# Editing a minibinder against a DUF4468 protein

A lone tryptophan sits in a loop at the binding site of the target, a DUF4468 domain-containing protein from Flavobacteriaceae. The site also includes lysines, arginines and a methionine-rich loop. All structures and binding changes described here were computed by a model, and none was measured.

Target sequence: MRKTLTLLAILSFLFINAQSKKGTIYLKDSTELKGLVKAKMLGGIKYKANLNSDIIHYENSQLNGYDIEREDKSVERYRFKLVQGISRKMKIVQLGKINLYSVFVTNSGSAMGMGMGAGMSLPASSGYVYFLEKNNVTIRTGAWLKKRKFNLIEDCPTLIDKIKKKEFKKKQVVDIINYYNKECV

Starting binder sequence: GLTLEEQIEQEVRRRGLEALPEPKKDDVVQTFYLEFEGERIRVDLDLEFFTPADLDDEDPDPDATDYVVIVTAYVDNEAYTYGYTDADQ

The 89-residue binder met the target through four strands, two helices and their connecting loops. Each trial edited the reference, meaning the best design up to that point, and was compared with it. All edited residues belong to the binder.

## Trial 1: Tyr82 to His, Thr85 to Met

With Tyr82 to His and Thr85 to Met, predicted binding was stronger. In strand 4, Tyr82 had rested on target Ser108, whereas histidine lay along target Val105, Thr106 and Asn107 in a shifted pose. Loop position 85 had no lasting contact either way, so a closer fit at 82 is plausible, though not isolated. Both edits entered the reference.

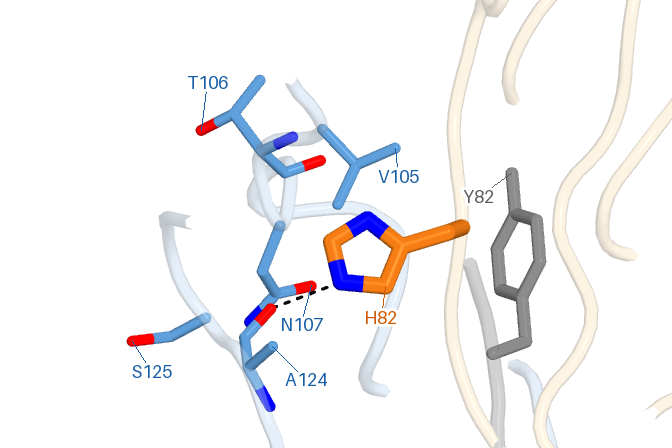
Tyr82 to His near target Val105, Thr106 and Asn107, with the old binder laid onto the new pose, the old side chain gray, the new orange and target residues blue. Only one of the repeated predictions is pictured each time, with dashes for its possible hydrogen bonds; the text goes by what most predictions agree on, which may be fewer bonds.

## Trial 2: Phe49 to Trp, Gly83 to Tyr

Phe49 to Trp and Gly83 to Tyr left predicted binding essentially unchanged. Position 49 in strand 2 bonded through its backbone, keeping target Arg148 and losing Lys146. Tyr83 in strand 4 reached target Met112. The larger rings brought no net benefit, and the reference stood.

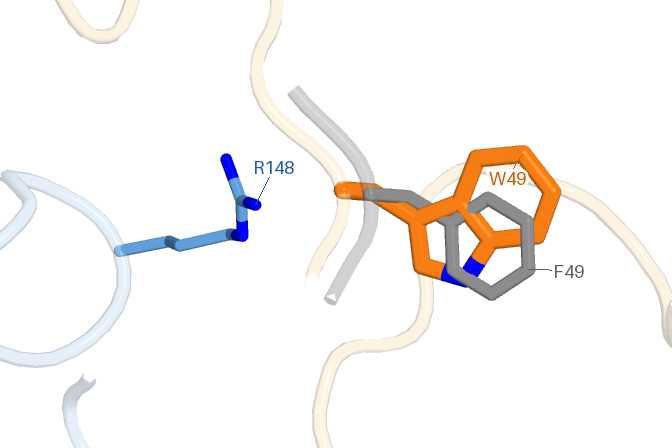
Phe49 to Trp beside target Arg148.

## Trial 3: Glu48 to Arg, Asp57 to Ala

Glu48 to Arg with Asp57 to Ala was predicted to weaken binding greatly. Glu48 in strand 2 had formed salt bridges with target Arg140 and Lys146, and loop residue Asp57 with target Lys170. The variant could not be placed reliably. Reversing one charge and removing another probably spoiled the match to this basic surface. Neither edit was kept.

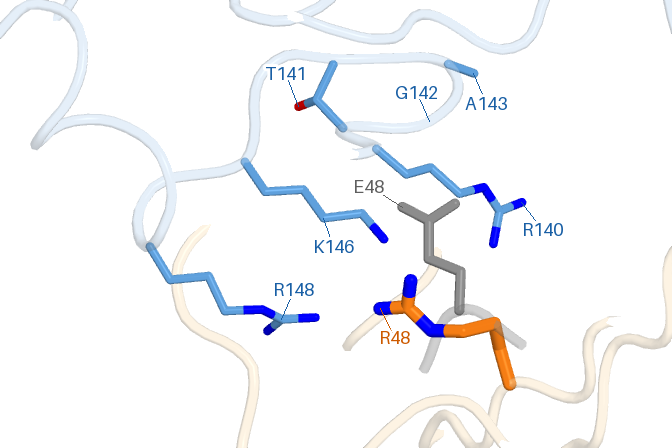
Glu48 to Arg near target Arg140, Lys146 and Arg148.

## Trial 4: Val12 to Ala, Asp76 to Ser

The variant with Val12 to Ala and Asp76 to Ser was inferior by the score and was dropped. Loop residue Ser76 kept a backbone bond to target Asn60 and gained a hydrogen bond to target Leu42, but lost aspartate's other contacts with that asparagine as the pose moved. Position 12 in helix 1 had no stable target contact, so any effect there was presumably indirect.

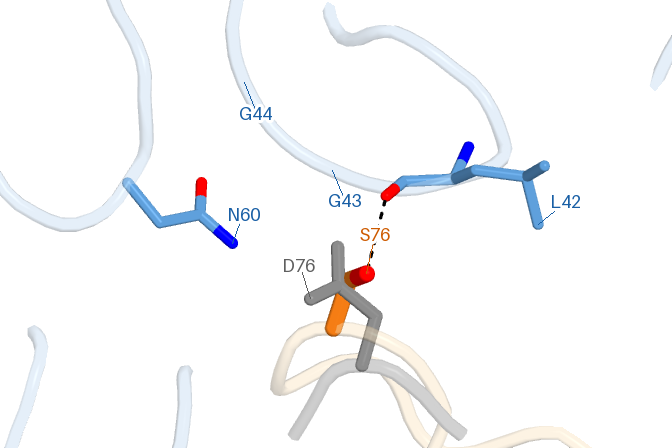
Asp76 to Ser near target Leu42 and Asn60.

## Trial 5: Asp46 to Leu, Glu48 to Arg

Predicted binding was far weaker after Asp46 to Leu and Glu48 to Arg. Between them, these strand 2 acids had paired with target Arg88, Arg140 and Lys146. No dependable pose emerged. Leucine cannot balance those charges and arginine would likely repel them. The reference was retained.

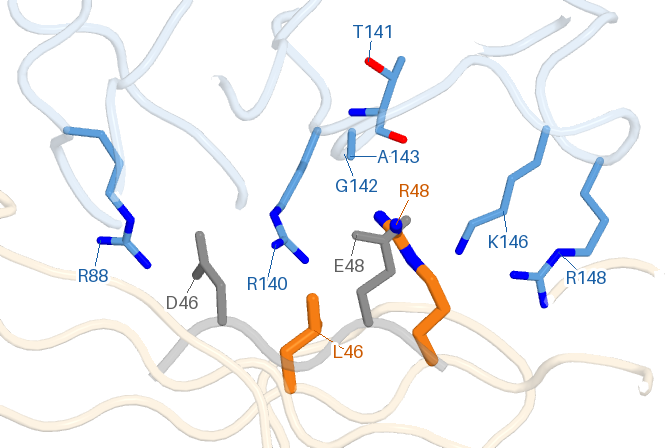
Asp46 to Leu and Glu48 to Arg, laid onto the earlier pose, near target Arg88, Arg140 and Lys146.

## Trial 6: Arg13 to Met, Tyr74 to Thr

Arg13 to Met and Tyr74 to Thr were predicted to weaken binding. In helix 1, methionine settled against target Met112 and Met114, where arginine had only grazed the latter. In strand 3, threonine lost most of tyrosine's packing against target Arg88, and the pose shifted. Losing the ring may have outweighed the new nonpolar contact. Both edits were discarded.

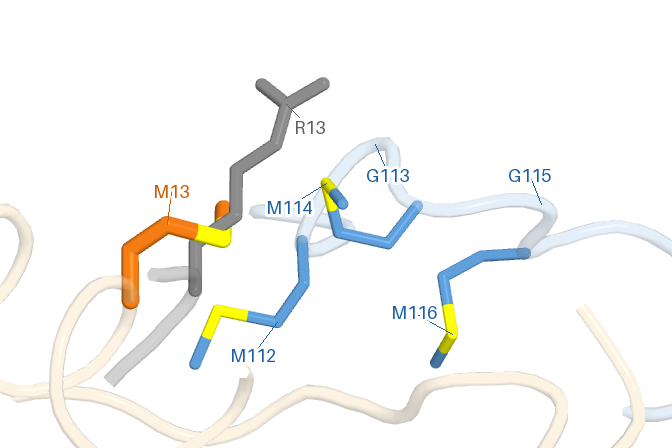
Arg13 to Met beside target Met112 and Met114.

## Trial 7: Leu17 to Ile, Glu48 to Asp

Leu17 to Ile with Glu48 to Asp was superior by the score and became the reference. The shorter acid kept the salt bridge to target Arg140 and released Lys146. Binder Val28 gained a backbone bond to that arginine, and binder Asp44 paired with target Arg88. Position 17 in helix 1 stayed out of steady contact, so better seating around the arginines is a possible explanation.

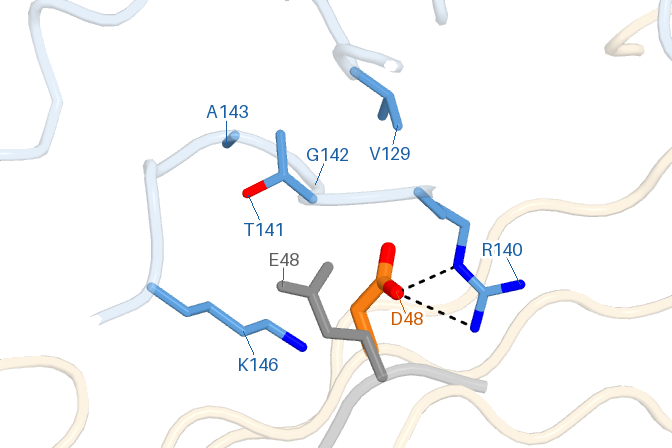
Glu48 to Asp near target Arg140 and Lys146.

## Trial 8: Asp26 to Asn, Asp48 to Ile

After Asp26 to Asn and Asp48 to Ile, predicted binding was much weaker. Loop residue Asp26 had paired with target Arg148 and Lys149, and Asp48 with target Arg140. Neither replacement can form a salt bridge, which may explain why the pose became uncertain. The reference kept both aspartates.

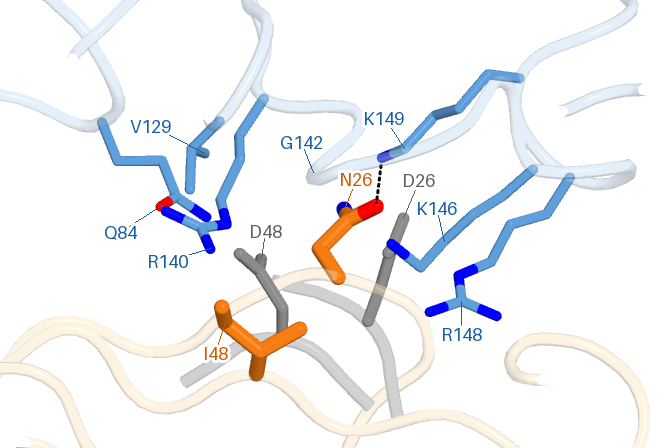
Asp26 to Asn and Asp48 to Ile near target Arg140, Arg148 and Lys149.

## Trial 9: Glu5 to Asp, Asp46 to Gly

Glu5 to Asp with Asp46 to Gly was far inferior by the score. Shortening residue 5 in helix 1 removed hydrogen bonds to target Ser108, while glycine gave up the salt bridges to target Arg88 and Arg140, and the binder moved. Glycine also tends to destabilize strands, which may have added to the cost. Neither edit went forward.

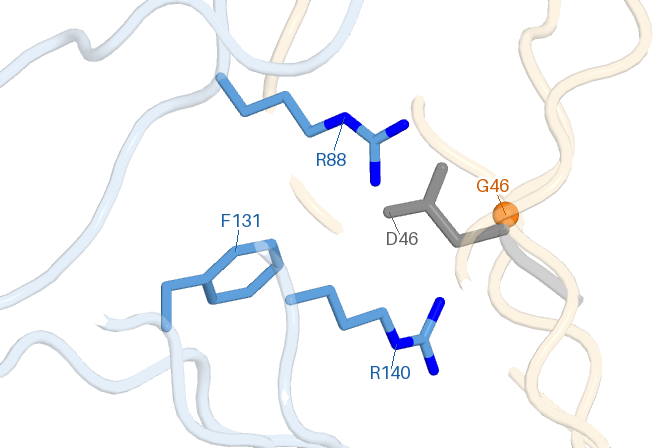
Asp46 to Gly near target Arg88, Phe131 and Arg140.

## Trial 10: Phe50 to Val, Asp54 to Glu, His82 to Tyr

Together, Phe50 to Val, Asp54 to Glu and His82 to Tyr were predicted to weaken binding. In strand 2, valine lost the ring's packing against target Trp144 and only brushed Lys146. Glu54 in helix 2 kept the salt bridge to target Arg148 but left Lys146. Tyr82 exchanged histidine's backbone bonds to target Thr106 and Asn107 for packing against Ser108 and Met112. The pose changed too, so no single cause stood out. The reference stayed.

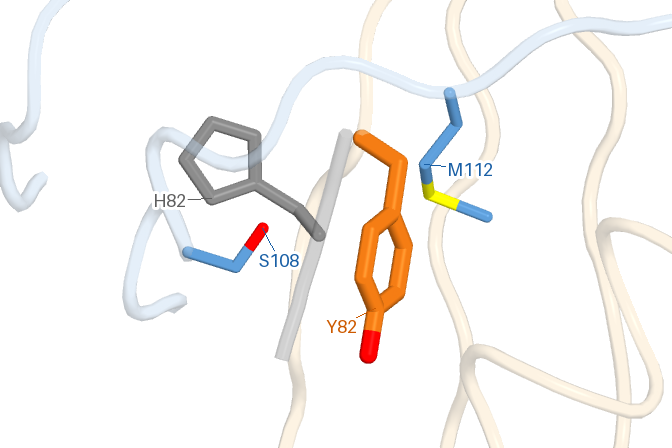
His82 to Tyr near target Ser108 and Met112, with the old binder laid onto the new pose.

## Trial 11: Asp46 to Thr, Asp48 to Ser

Asp46 to Thr and Asp48 to Ser made predicted binding far weaker and were rejected. Both acids had paired with target Arg140, and without them no trustworthy placement was found. Hydroxyl groups can hydrogen-bond but carry no charge, suggesting that polarity alone was insufficient here.

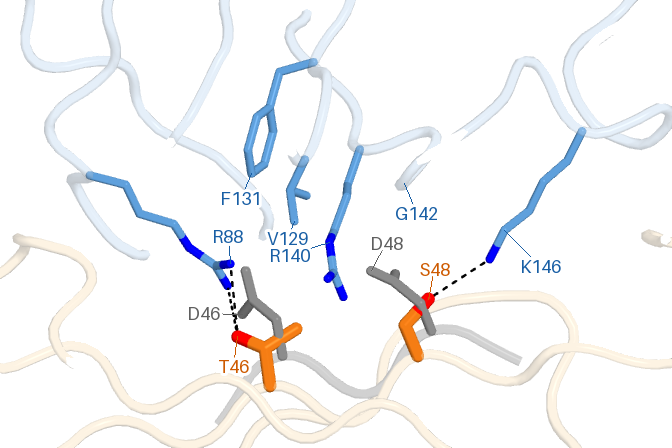
Asp46 to Thr and Asp48 to Ser near target Arg88 and Arg140.

## Trial 12: Asp54 to Glu, Asp76 to Gly

Asp54 to Glu and Asp76 to Gly were predicted to strengthen binding, and both were carried forward. Glu54 again held the salt bridge to target Arg148. Glycine surrendered the bonds to target Asn60 but removed a negative charge near target Glu59, and in the new pose binder Asp57 engaged target Lys166. Serine had also removed that charge in trial 4, so glycine's backbone freedom, or the differing companion edits, may explain the contrast.

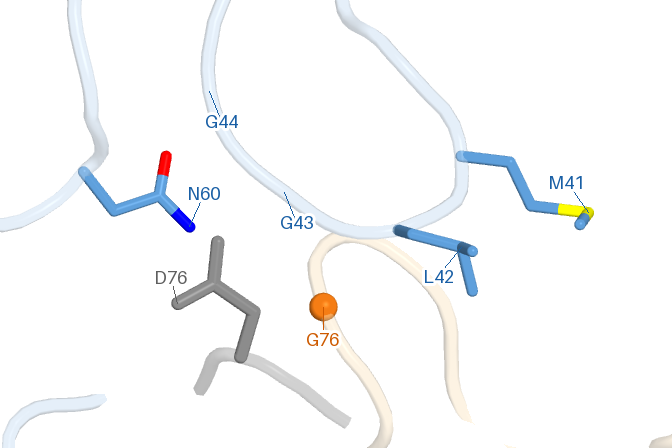
Asp76 to Gly near target Met41, Leu42, Gly43 and Asn60.

## Trial 13: Leu47 to Gln, Val75 to Tyr

Predicted binding was weaker with Leu47 to Gln and Val75 to Tyr, so the reference held. Position 47 in strand 2 lost its backbone bond to target Arg140, as did binder Val28. Position 75 in strand 3 only skimmed target Met41 and Leu42 with either side chain. Replacing leucine with a polar residue may have unsettled the strand carrying the acids.

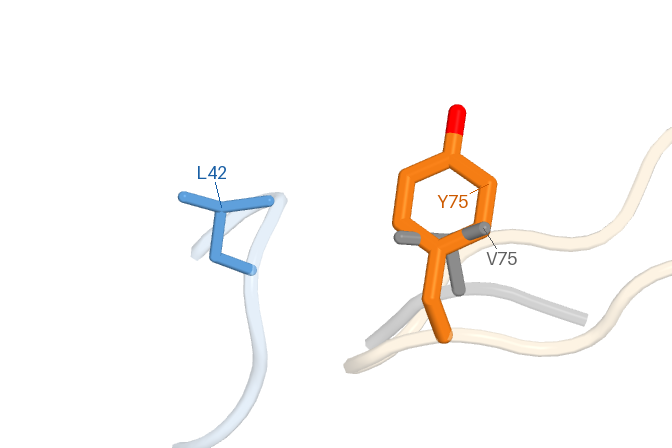
Val75 to Tyr beside target Leu42.

## Trial 14: Ile17 to Leu, Phe50 to Val, Asp57 to Gly

The combination of Ile17 to Leu, Phe50 to Val and Asp57 to Gly was superior by the score and became the reference. Leu17 made no lasting contact, and Val50 this time stayed against target Trp144. Gly57 lost salt bridges to target Lys166 and Lys170, but as the pose shifted, binder Asp59 took up the latter lysine and binder Ile70 reached the tryptophan. A more flexible loop may have allowed this. Val50 and Glu54 had now each appeared in an improved design, casting suspicion on Tyr82 in trial 10 without isolating it.

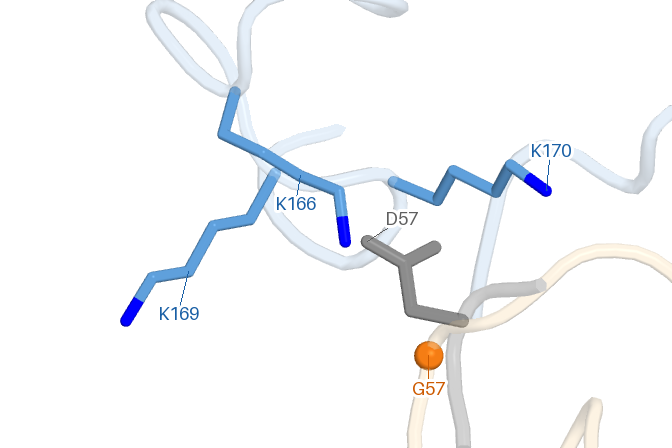
Asp57 to Gly near target Lys166, Lys169 and Lys170.

## Trial 15: Arg42 to Met, Tyr74 to Gln

Arg42 to Met with Tyr74 to Gln was predicted to weaken binding sharply and was set aside. Position 42 in strand 2 lost only a glancing contact with target Ile86. Tyr74 had lain against target Arg88 and Val103, whereas glutamine hardly reached the surface in the altered pose. As in trial 6, a smaller polar residue seemed a poor substitute for the broad ring.

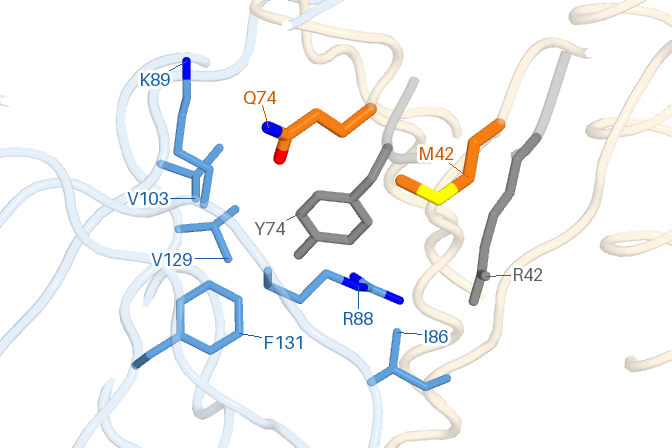
Arg42 to Met and Tyr74 to Gln near target Ile86, Arg88 and Val103.

## Trial 16: Val68 to Trp, Ile70 to Thr

Val68 to Trp and Ile70 to Thr gave a design far inferior by the score. In strand 3, position 68 moved from target Met120 to Leu122, and position 70 lost target Trp144. Added bulk beside reduced hydrophobic surface probably disturbed the fit, consistent with the displaced pose. Neither edit was retained.

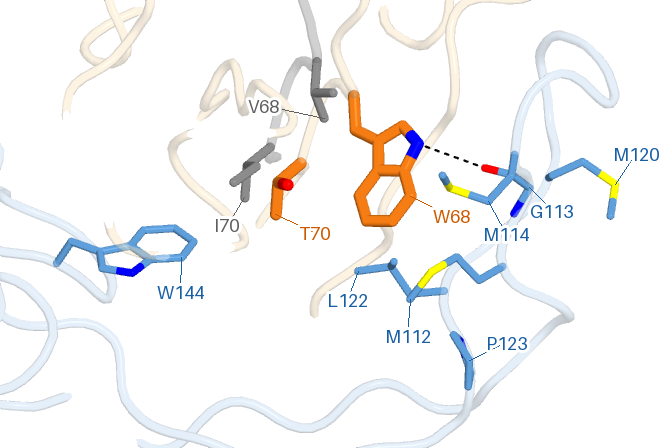
Val68 to Trp and Ile70 to Thr near target Met120, Leu122 and Trp144.

## Trial 17: Asn77 to Asp, Tyr80 to Leu

With Asn77 to Asp and Tyr80 to Leu, predicted binding was much weaker. Loop residue Asn77 had hydrogen-bonded to the backbone of target Lys40 and Gly44, and to target Asn60 and Lys89. Aspartate relocated toward target Phe80, Ser87 and Arg88, plausibly because its side chain cannot donate hydrogen bonds. In strand 4, binder Leu80 lost tyrosine's contact with target Met112. The reference was unchanged.

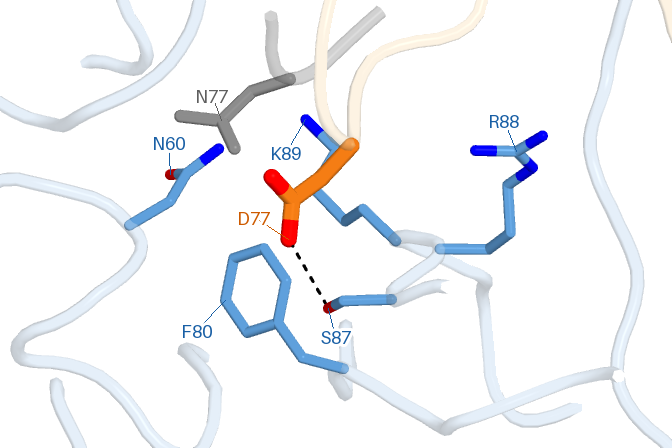
Asn77 to Asp near target Phe80, Ser87, Arg88 and Lys89, with the old binder laid onto the new pose.

## Trial 18: Tyr80 to His, Gly83 to Met

Tyr80 to His with Gly83 to Met was about level with the reference by the score and was not adopted. His80 traded packing against target Met112 for a hydrogen bond to Thr106. Met83 reached target Leu122 and Pro123, while binder His82 lost its packing against target Met112. Gains and losses apparently balanced.

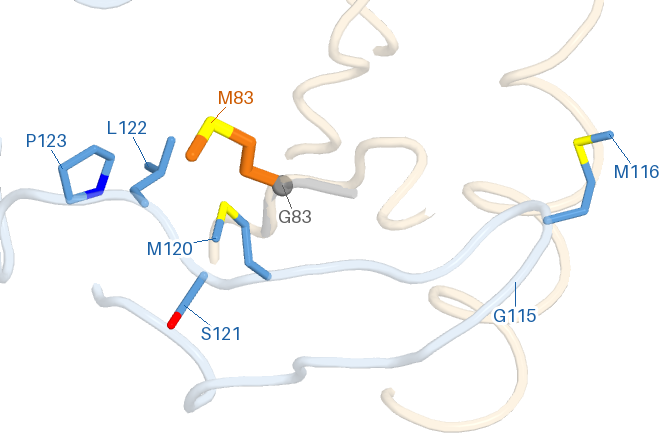
Gly83 to Met near target Leu122 and Pro123.

## The final design and what the target wants

The best design was the reference from trial 14: GLTLEEQIEQEVRRRGLEALPEPKKDDVVQTFYLEFEGERIRVDLDLDFVTPAELDGEDPDPDATDYVVIVTAYVGNEAYTHGYMDADQ

It carried Glu48 to Asp, Phe50 to Val, Asp54 to Glu, Asp57 to Gly, Asp76 to Gly, Tyr82 to His and Thr85 to Met. Its predicted binding was far stronger than that of the starting design, and its interface was modelled with confidence.

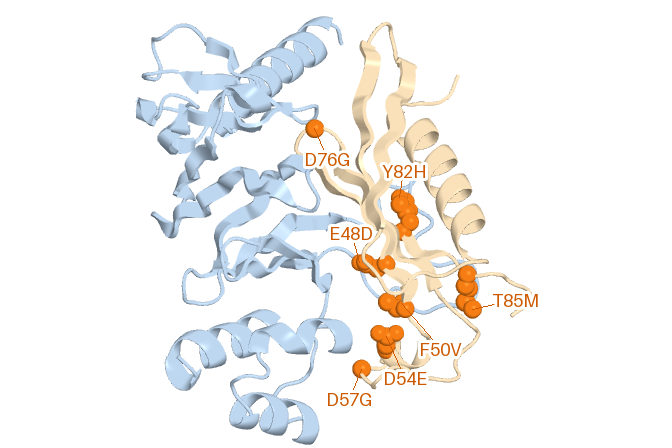
The final complex, with the target pale blue, the binder pale orange and side chains that differ from the start as orange spheres.

The predictions most consistently favored acids at binder positions 46 and 48, facing target Arg88 and Arg140, with aspartate at both in the best design. They also favored an aromatic ring at 74 against target Arg88 and Val103, and a hydrogen-bond-donating amide at 77. Around target Trp144 and Met120, the preferred binder residues were the aliphatic Val50, Leu55, Val68 and Ile70. Strand 4 paired its backbone with target Thr106, while binder Tyr80 and His82 met target Met112. Glycine suited binder loop positions 57 and 76, so not every acid was needed.

The predictions argued against neutral or positive residues at 46 and 48, polar replacements at 47, 70 and 74, a bulky ring at 68 and an acid at 77. Enlarging position 83 brought no evident gain. Because every trial combined edits, each preference at a single position remains an inference.